Scientist: The target is an acyl-CoA thioesterase from Alphaproteobacteria. The site is a short helix near its C-terminus, flanked by proline-rich loops, and the binder is a 68-residue minibinder.

The target sequence is: MDDRPDHLADFAFTHPLRVRWAELDPQRIVFNAHYLTYFDVALSEYLRAIGCKSPEGLGQHGCDIVLAHAELDFRGSARQDDALTLAARVARLGRTSLTFRMGCFRGQQLLVAARMVYVNVTLGEHKPVPPPPAFLARILGFERIAPDGAATPPPA

The starting binder is: SEEKAEELERLIANLIRLMEQFAEVMAELEEALEAAGEEEREYYEELMEAVSEVFMERIAERLERILQ

In silico complex, binder last:
Amino acid sequence: MDDRPDHLADFAFTHPLRVRWAELDPQRIVFNAHYLTYFDVALSEYLRAIGCKSPEGLGQHGCDIVLAHAELDFRGSARQDDALTLAARVARLGRTSLTFRMGCFRGQQLLVAARMVYVNVTLGEHKPVPPPPAFLARILGFERIAPDGAATPPPA
Amino acid sequence: SEEKAEELERLIANLIRLMEQFAEVMAELEEALEAAGEEEREYYEELMEAVSEVFMERIAERLERILQ
Repeated sequence: MDDRPDHLADFAFTHPLRVRWAELDPQRIVFNAHYLTYFDVALSEYLRAIGCKSPEGLGQHGCDIVLAHAELDFRGSARQDDALTLAARVARLGRTSLTFRMGCFRGQQLLVAARMVYVNVTLGEHKPVPPPPAFLARILGFERIAPDGAATPPPA
Repeated sequence: SEEKAEELERLIANLIRLMEQFAEVMAELEEALEAAGEEEREYYEELMEAVSEVFMERIAERLERILQ
């Protein structure tokens, strides 16, 4: 995980979320596994915000992204009725991959930081393929901080 | 009014930032195109065209807000 913590202002995309009673563990804080669900919601809403909601954004090109790697840093705990802000940005573009930096904030406080790596794969066979240029263009035109690796050439 | 003047300043600042980001992304893609092998050039040319279309659309939308 990159040592520099993200600030909420780094993200062009944010999504409000209120913690529900059913998401709490016996210590009355959000059970850690639910943050993966929160970040999946963040991905879906991010894609909608750039006009590429899955599968319409990628499915028409015979592909979709799948989660290949997740790292989460738990820096604080969310409690019942906390008003949270989910945030997501594409921090790096690889040949077939997108690395998202995501955060779960309470106000300006980063409670959970995440690095989520998605790989674009063909439908059916799940063979890694470069994302369509139109898809990448929407990301590049959306982000406040330009993703690293925009210039990474695809292999021949 | 002061509130409307502040909103206009914010809209203009956002437009300027968007234009600066467009220039930065295109410069990076131009460098990639210059470094690319022959098979990769068409991909970067298509990407640069798509990026230009997205940014030009967003710039036009911001200009419309300013002109309101």

How do they meet?

Colleague: The structures are computed rather than measured, so every effect on binding is a prediction too. In the binder's second helix, Tyr43, Glu46 and Leu47 gather around target Pro133, while Val51, Val54 and Phe55 cover the target helix from Ala137 to Gly141. Binder Tyr44 lies along the target's tail, and Gln21, in the first helix, hydrogen-bonds to the backbone of target Glu143. Each step is compared with the incumbent, the best design so far.

Scientist: What is the expected effect of R17A on binding?

Colleague: Essentially none is expected, so the incumbent stays. Arg17, in the binder's first helix, only grazes target Arg144, and alanine makes no lasting contact. Binder Tyr43 also loses its contact with target Pro154, at no evident cost.

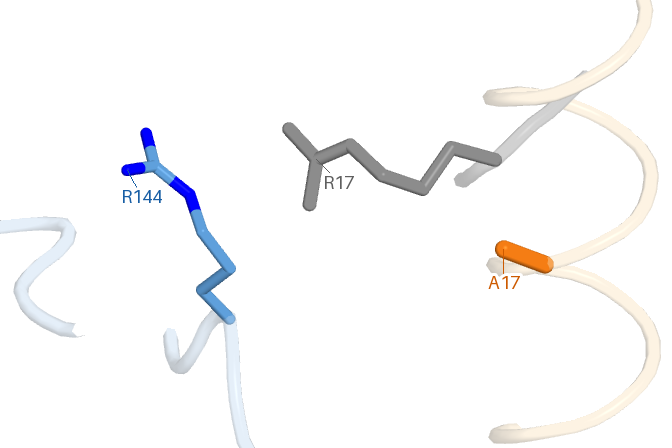
R17A beside target Arg144, with the old side chain gray, the new one orange and the target blue. These views use one predicted model apiece and draw its polar contacts as dashes; the text counts only contacts that most of the models share.

Scientist: Is E46W harmful or helpful?

Colleague: Harmful, by the prediction, and it is dropped. Binder Glu46 rests against target Pro133, but with tryptophan the binder cannot be placed reliably. The large ring may fit poorly there, though no contacts are available to confirm that.

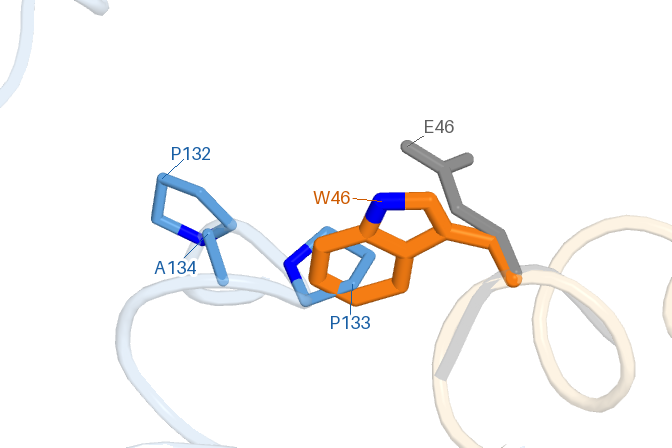
E46W laid onto the earlier design's pose, near target Pro132, Pro133 and Ala134.

Scientist: What consequence does L47Y have for binding?

Colleague: Predicted binding becomes stronger, and this is the new incumbent. Binder Leu47 touches only target Pro133. Tyrosine keeps that contact, reaches Leu136 and Leu140, and hydrogen-bonds to the backbone of Ala150. A longer, aromatic side chain with a polar tip plausibly suits a hydrophobic patch edged by exposed backbone. That seems to outweigh two losses at target Ala151: packing from binder Ala32 and a hydrogen bond from binder Tyr44.

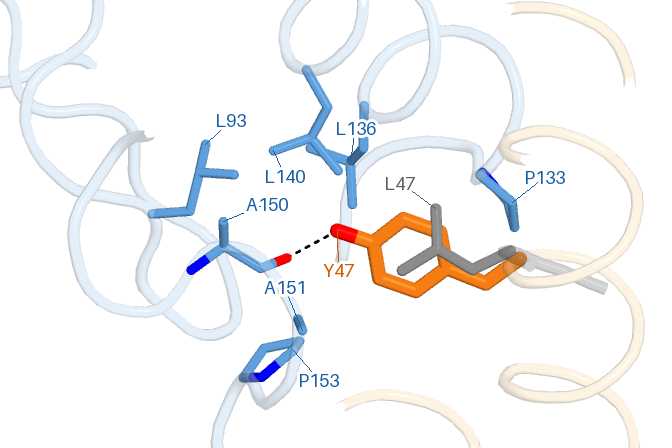
L47Y among target Pro133, Leu136, Leu140 and Ala150.

Scientist: Is the variant with E46I and F55Y going to bind worse?

Colleague: Yes, it is predicted to be worse, and neither is kept. In the incumbent, binder Glu46 meets target Pro133, and Phe55 lies against target Leu140 and Gly141. The variant has no dependable pose. Burying a new hydroxyl could be costly, but either substitution might be responsible.

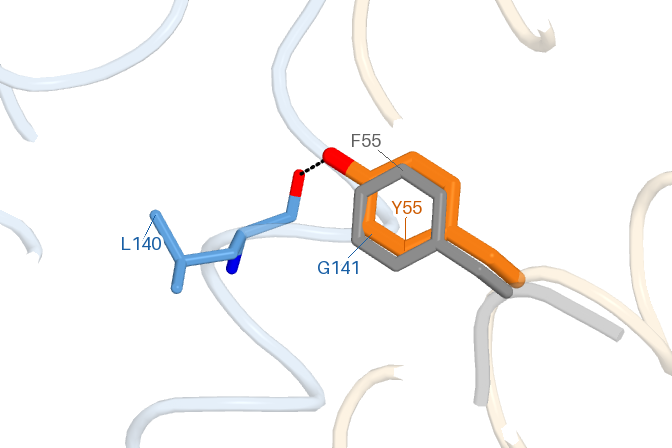
F55Y beside target Leu140 and Gly141.

Scientist: Does the binder do better with E40D and S52T?

Colleague: No, modelled binding is about the same, and the incumbent stands. Both sit in the second helix. Binder Glu40 skims target Pro155 and Ala156, while the shorter aspartate settles against Pro155. Neither serine nor threonine at position 52 steadily engages the target.

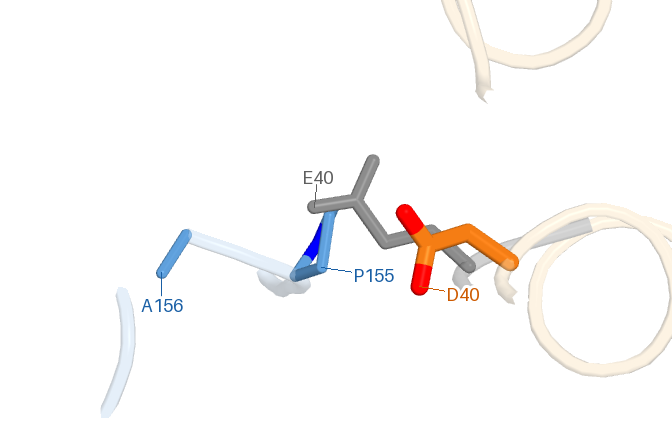
E40D near target Pro155 and Ala156.

Scientist: Any binding benefit from V25I, A35E, Y43W and Y47L together?

Colleague: No predicted benefit and no harm, so they are not carried forward. Returning binder position 47 to leucine gives up target Leu136, Leu140 and the Ala150 hydrogen bond. Binder Tyr43 packs against target Pro130 and Pro133 and bonds to the Pro131 backbone, whereas tryptophan touches Pro133 and Leu136. Binder Ile25 presses on target Leu140, which valine hardly reaches, and position 35 stays out of contact. Both target leucines are thus still covered, which may explain the tie.

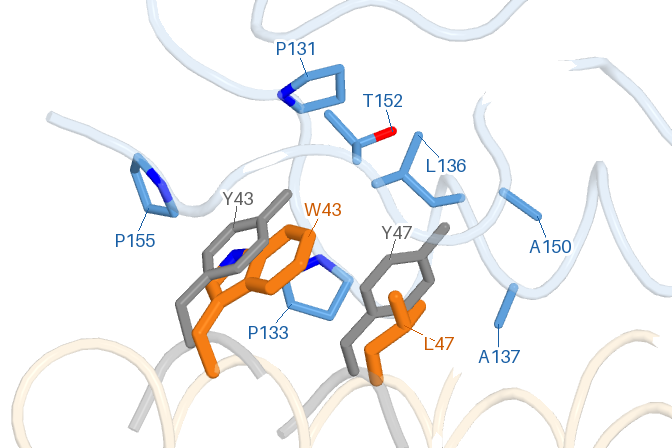
Y47L and Y43W with target Pro131, Pro133, Leu136 and Ala150.

Scientist: What effect should I expect from E28L?

Colleague: Little or none is expected, and the incumbent remains. Glutamate and leucine at this first-helix position both just brush target Ala151. Binder Tyr44 regains its hydrogen bond to that residue's backbone, without a clear advantage.

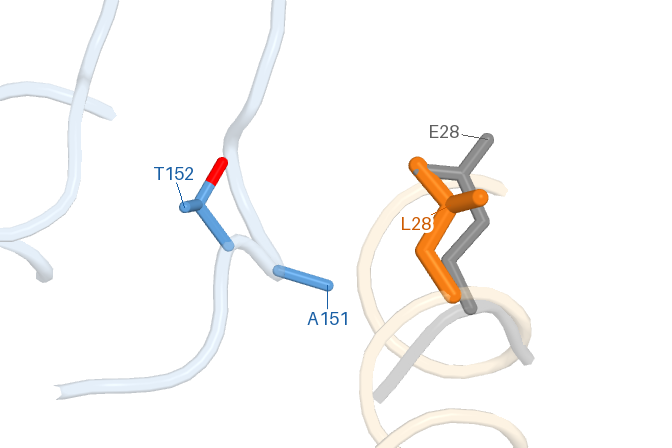
E28L near target Ala151 and Thr152.

Scientist: Is the combination of L29Q, Y47E, V54Q and F55K harmful or helpful?

Colleague: Very harmful, the prediction says, so it is discarded. All four original binder residues pack against the target: Leu29 on Ala151, Tyr47 on Pro133 and the two leucines, Val54 on Ala137 and Arg138, and Phe55 on Leu140 and Gly141. No trustworthy pose emerges afterwards. Polar and charged groups are costly to remove from water, so they probably suit this largely nonpolar surface badly, though the blame cannot be divided among them.

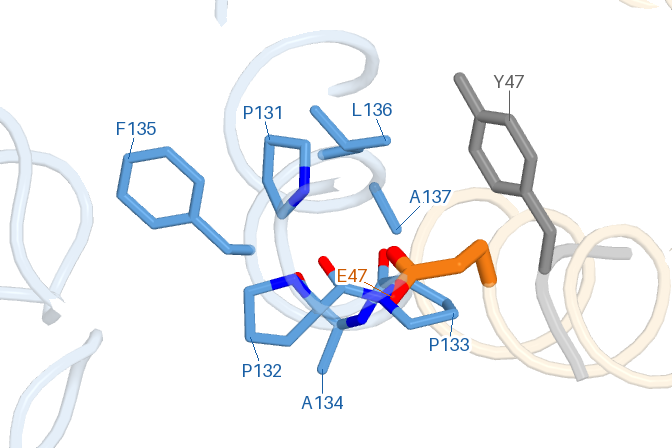
Y47E laid onto the earlier design's pose, beside target Pro131 through Ala137.

Scientist: What do Q21R and F55V do to binding?

Colleague: Computed binding becomes weaker, and the incumbent holds. Binder Gln21 at this point hydrogen-bonds to the backbone of target Arg144, and arginine bonds to that of Glu143 instead. Valine at binder position 55 loses phenylalanine's contacts with target Leu140 and Gly141. That lost packing is the likelier cause, but the substitutions are not separated here.

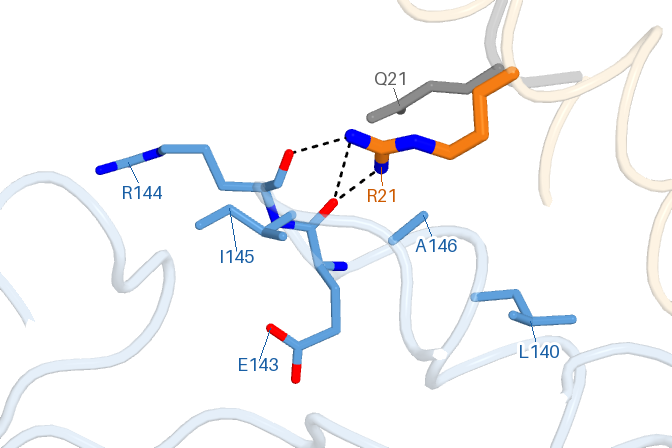
Q21R with target Leu140, Glu143, Arg144 and Ala146.

Scientist: Is the R41K variant going to bind worse?

Colleague: No, about equally in the model, and it is not adopted. Neither side chain at this second-helix position holds a contact with the target, and the positive charge is preserved.

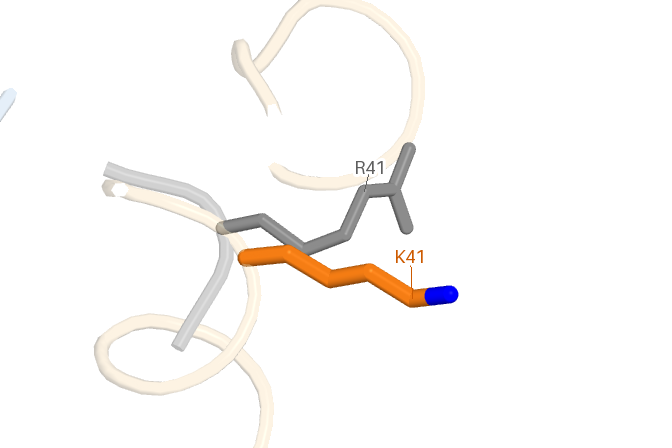
R41K, with no target residue close enough to draw.

Scientist: Does the binder bind better with Q21R and E28A?

Colleague: Yes, it is predicted to bind far better, and it becomes the incumbent. Where binder Gln21 bonds to the backbone of target Arg144, arginine bonds to the backbones of Leu140, Glu143 and Arg144 and rests against Ala146. Its guanidinium group can donate to several carbonyls at once, which plausibly suits the place where the target helix gives way to a loop. Binder Ala28, like glutamate, only grazes target Ala151, and binder Ala50 gains contact with target Pro133. Arginine looks important, but it does not form this network when paired with F55V, so the credit belongs to the pair.

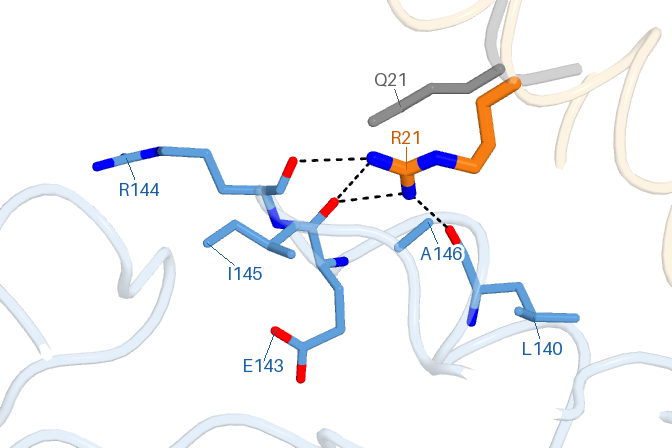
Q21R beside target Leu140 and Glu143 through Ala146.

Scientist: Any benefit from R21I, E40V, Y43W and V54F?

Colleague: None. The set is a large predicted liability and is rejected. The variant has no reliable placement, so the reasons are inferred. Isoleucine cannot make binder Arg21's side-chain hydrogen bonds, and tryptophan lacks the hydroxyl of Tyr43, which bonds to target Pro131. Phenylalanine may crowd target Ala137 and Arg138, where Val54 fits. Binder Glu40 only skirts the target's tail, so it seems to have less to lose.

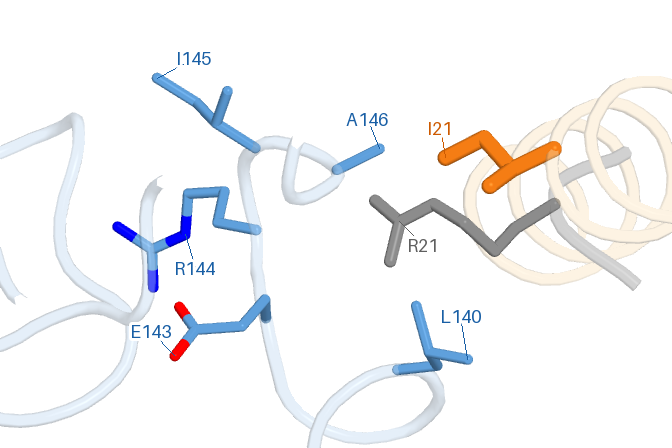
R21I laid onto the earlier design's pose, near target Leu140, Glu143, Arg144 and Ala146.

Scientist: In short, what is the expected effect of E34D?

Colleague: It is expected to leave binding about the same, so the incumbent stays. This shortens an acidic side chain in the first helix that has no stable target contact in either form.

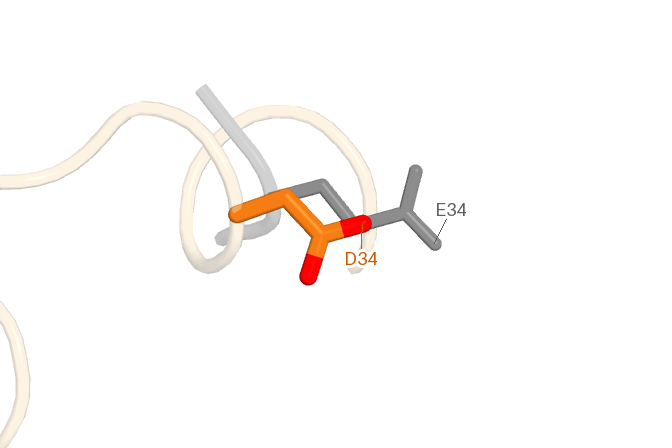
E34D, with no target residue near enough to show.

Scientist: Are A50W and V54Y harmful or helpful?

Colleague: Severely harmful, as modelled, and both are dropped. Binder Ala50 sits against target Pro133, and Val54 against target Ala137 and Arg138. With large aromatics at both positions, no convincing pose is found. The two helices probably lie too close for that much bulk.

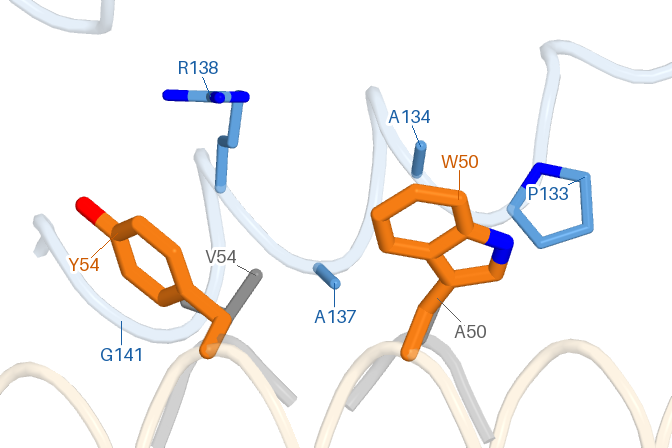
V54Y and A50W with target Pro133, Ala134, Ala137 and Arg138.

Scientist: What consequence do E46Q, E57A, R58N and A60G have?

Colleague: Predicted binding becomes stronger, and all four enter the incumbent. Binder Gln46 touches target Pro133 just as glutamate does. Arg58 lightly brushes target Gly141 and Phe142, and asparagine brushes only Gly141. Positions 57 and 60, also in the second helix, make no steady contact before or after. The contacts do not explain this gain.

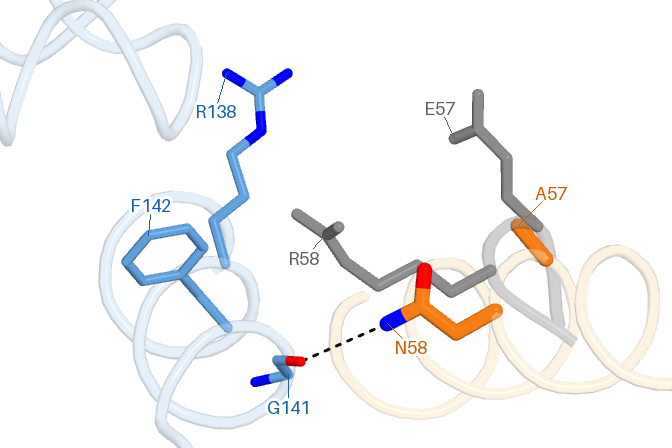
R58N and E57A near target Arg138, Gly141 and Phe142.

Scientist: Is a variant with R21A, E40D, V54A and N58Y going to bind worse?

Colleague: Yes, far worse by prediction, so the incumbent is retained. Binder Ala21 touches target Leu140 but loses arginine's hydrogen bonds, and the binder shifts. Ala54 moves to target Pro133 and Ala134, Tyr58 takes over target Ala137 and Arg138, and position 40 slides from target Pro154 to Ala156. Binder Tyr43 trades target Pro130 and its Pro131 hydrogen bond for Pro155, Leu29 trades target Ala151 for Pro153, and Leu18 picks up target Gly141. The new packing apparently cannot replace the lost anchors.

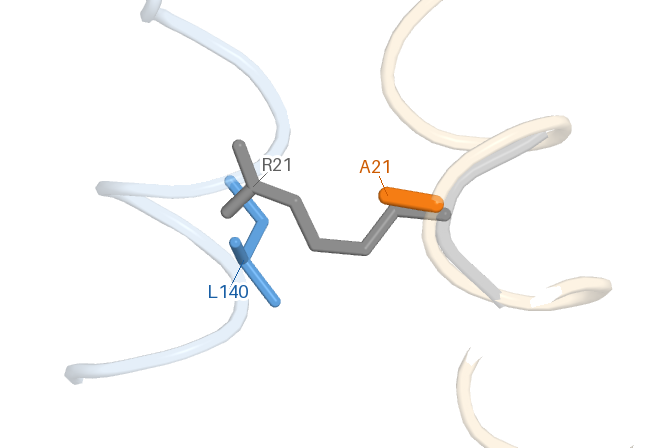
R21A near target Leu140, with the old binder laid onto the new pose.

Scientist: Which design is best overall?

Colleague: The one carrying Q21R, E28A, E46Q, L47Y, E57A, R58N and A60G. It is predicted to bind far better than the start, and its interface is modelled with confidence.

Its sequence is: SEEKAEELERLIANLIRLMERFAEVMAALEEALEAAGEEEREYYEQYMEAVSEVFMANIGERLERILQ

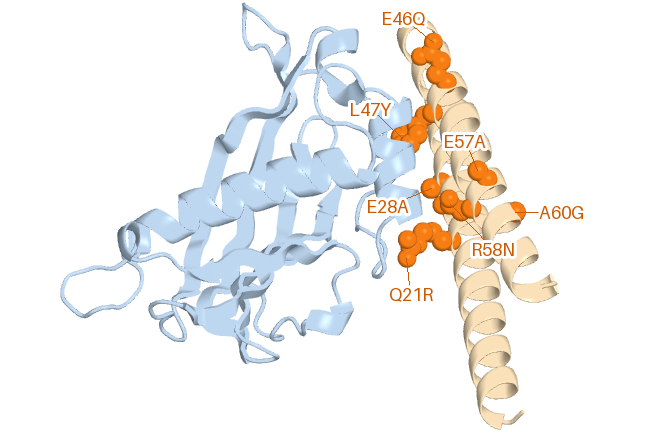
The final complex, with the target pale blue, the binder pale orange and side chains that differ from the start as orange spheres.

Scientist: So what does this target want from a binder?

Colleague: The predictions favor close nonpolar packing bordered by hydrogen bonds to the target's backbone. At binder position 47 they favor tyrosine, spanning target Pro133, Leu136 and Leu140, although a design covering those leucines from positions 43 and 25 does about as well. At position 21 they favor arginine, in the company of Ala28 and Phe55, bonding to the end of the target helix and the following loop. Binder Tyr43 and Tyr44 lay their rings against prolines and bond to the backbones of target Pro131 and Thr152, respectively. Along the target helix, the favored binder keeps Ala50, Val51 and Val54 compact, with Phe55 covering target Leu140 and Gly141.

The predictions disfavor tryptophan at binder position 46. Less certainly, because these come in combinations, they also argue against charges at 47 and 55, bulky aromatics at 50 and 54, shortening Phe55, and replacing Arg21 with a side chain that cannot donate hydrogen bonds.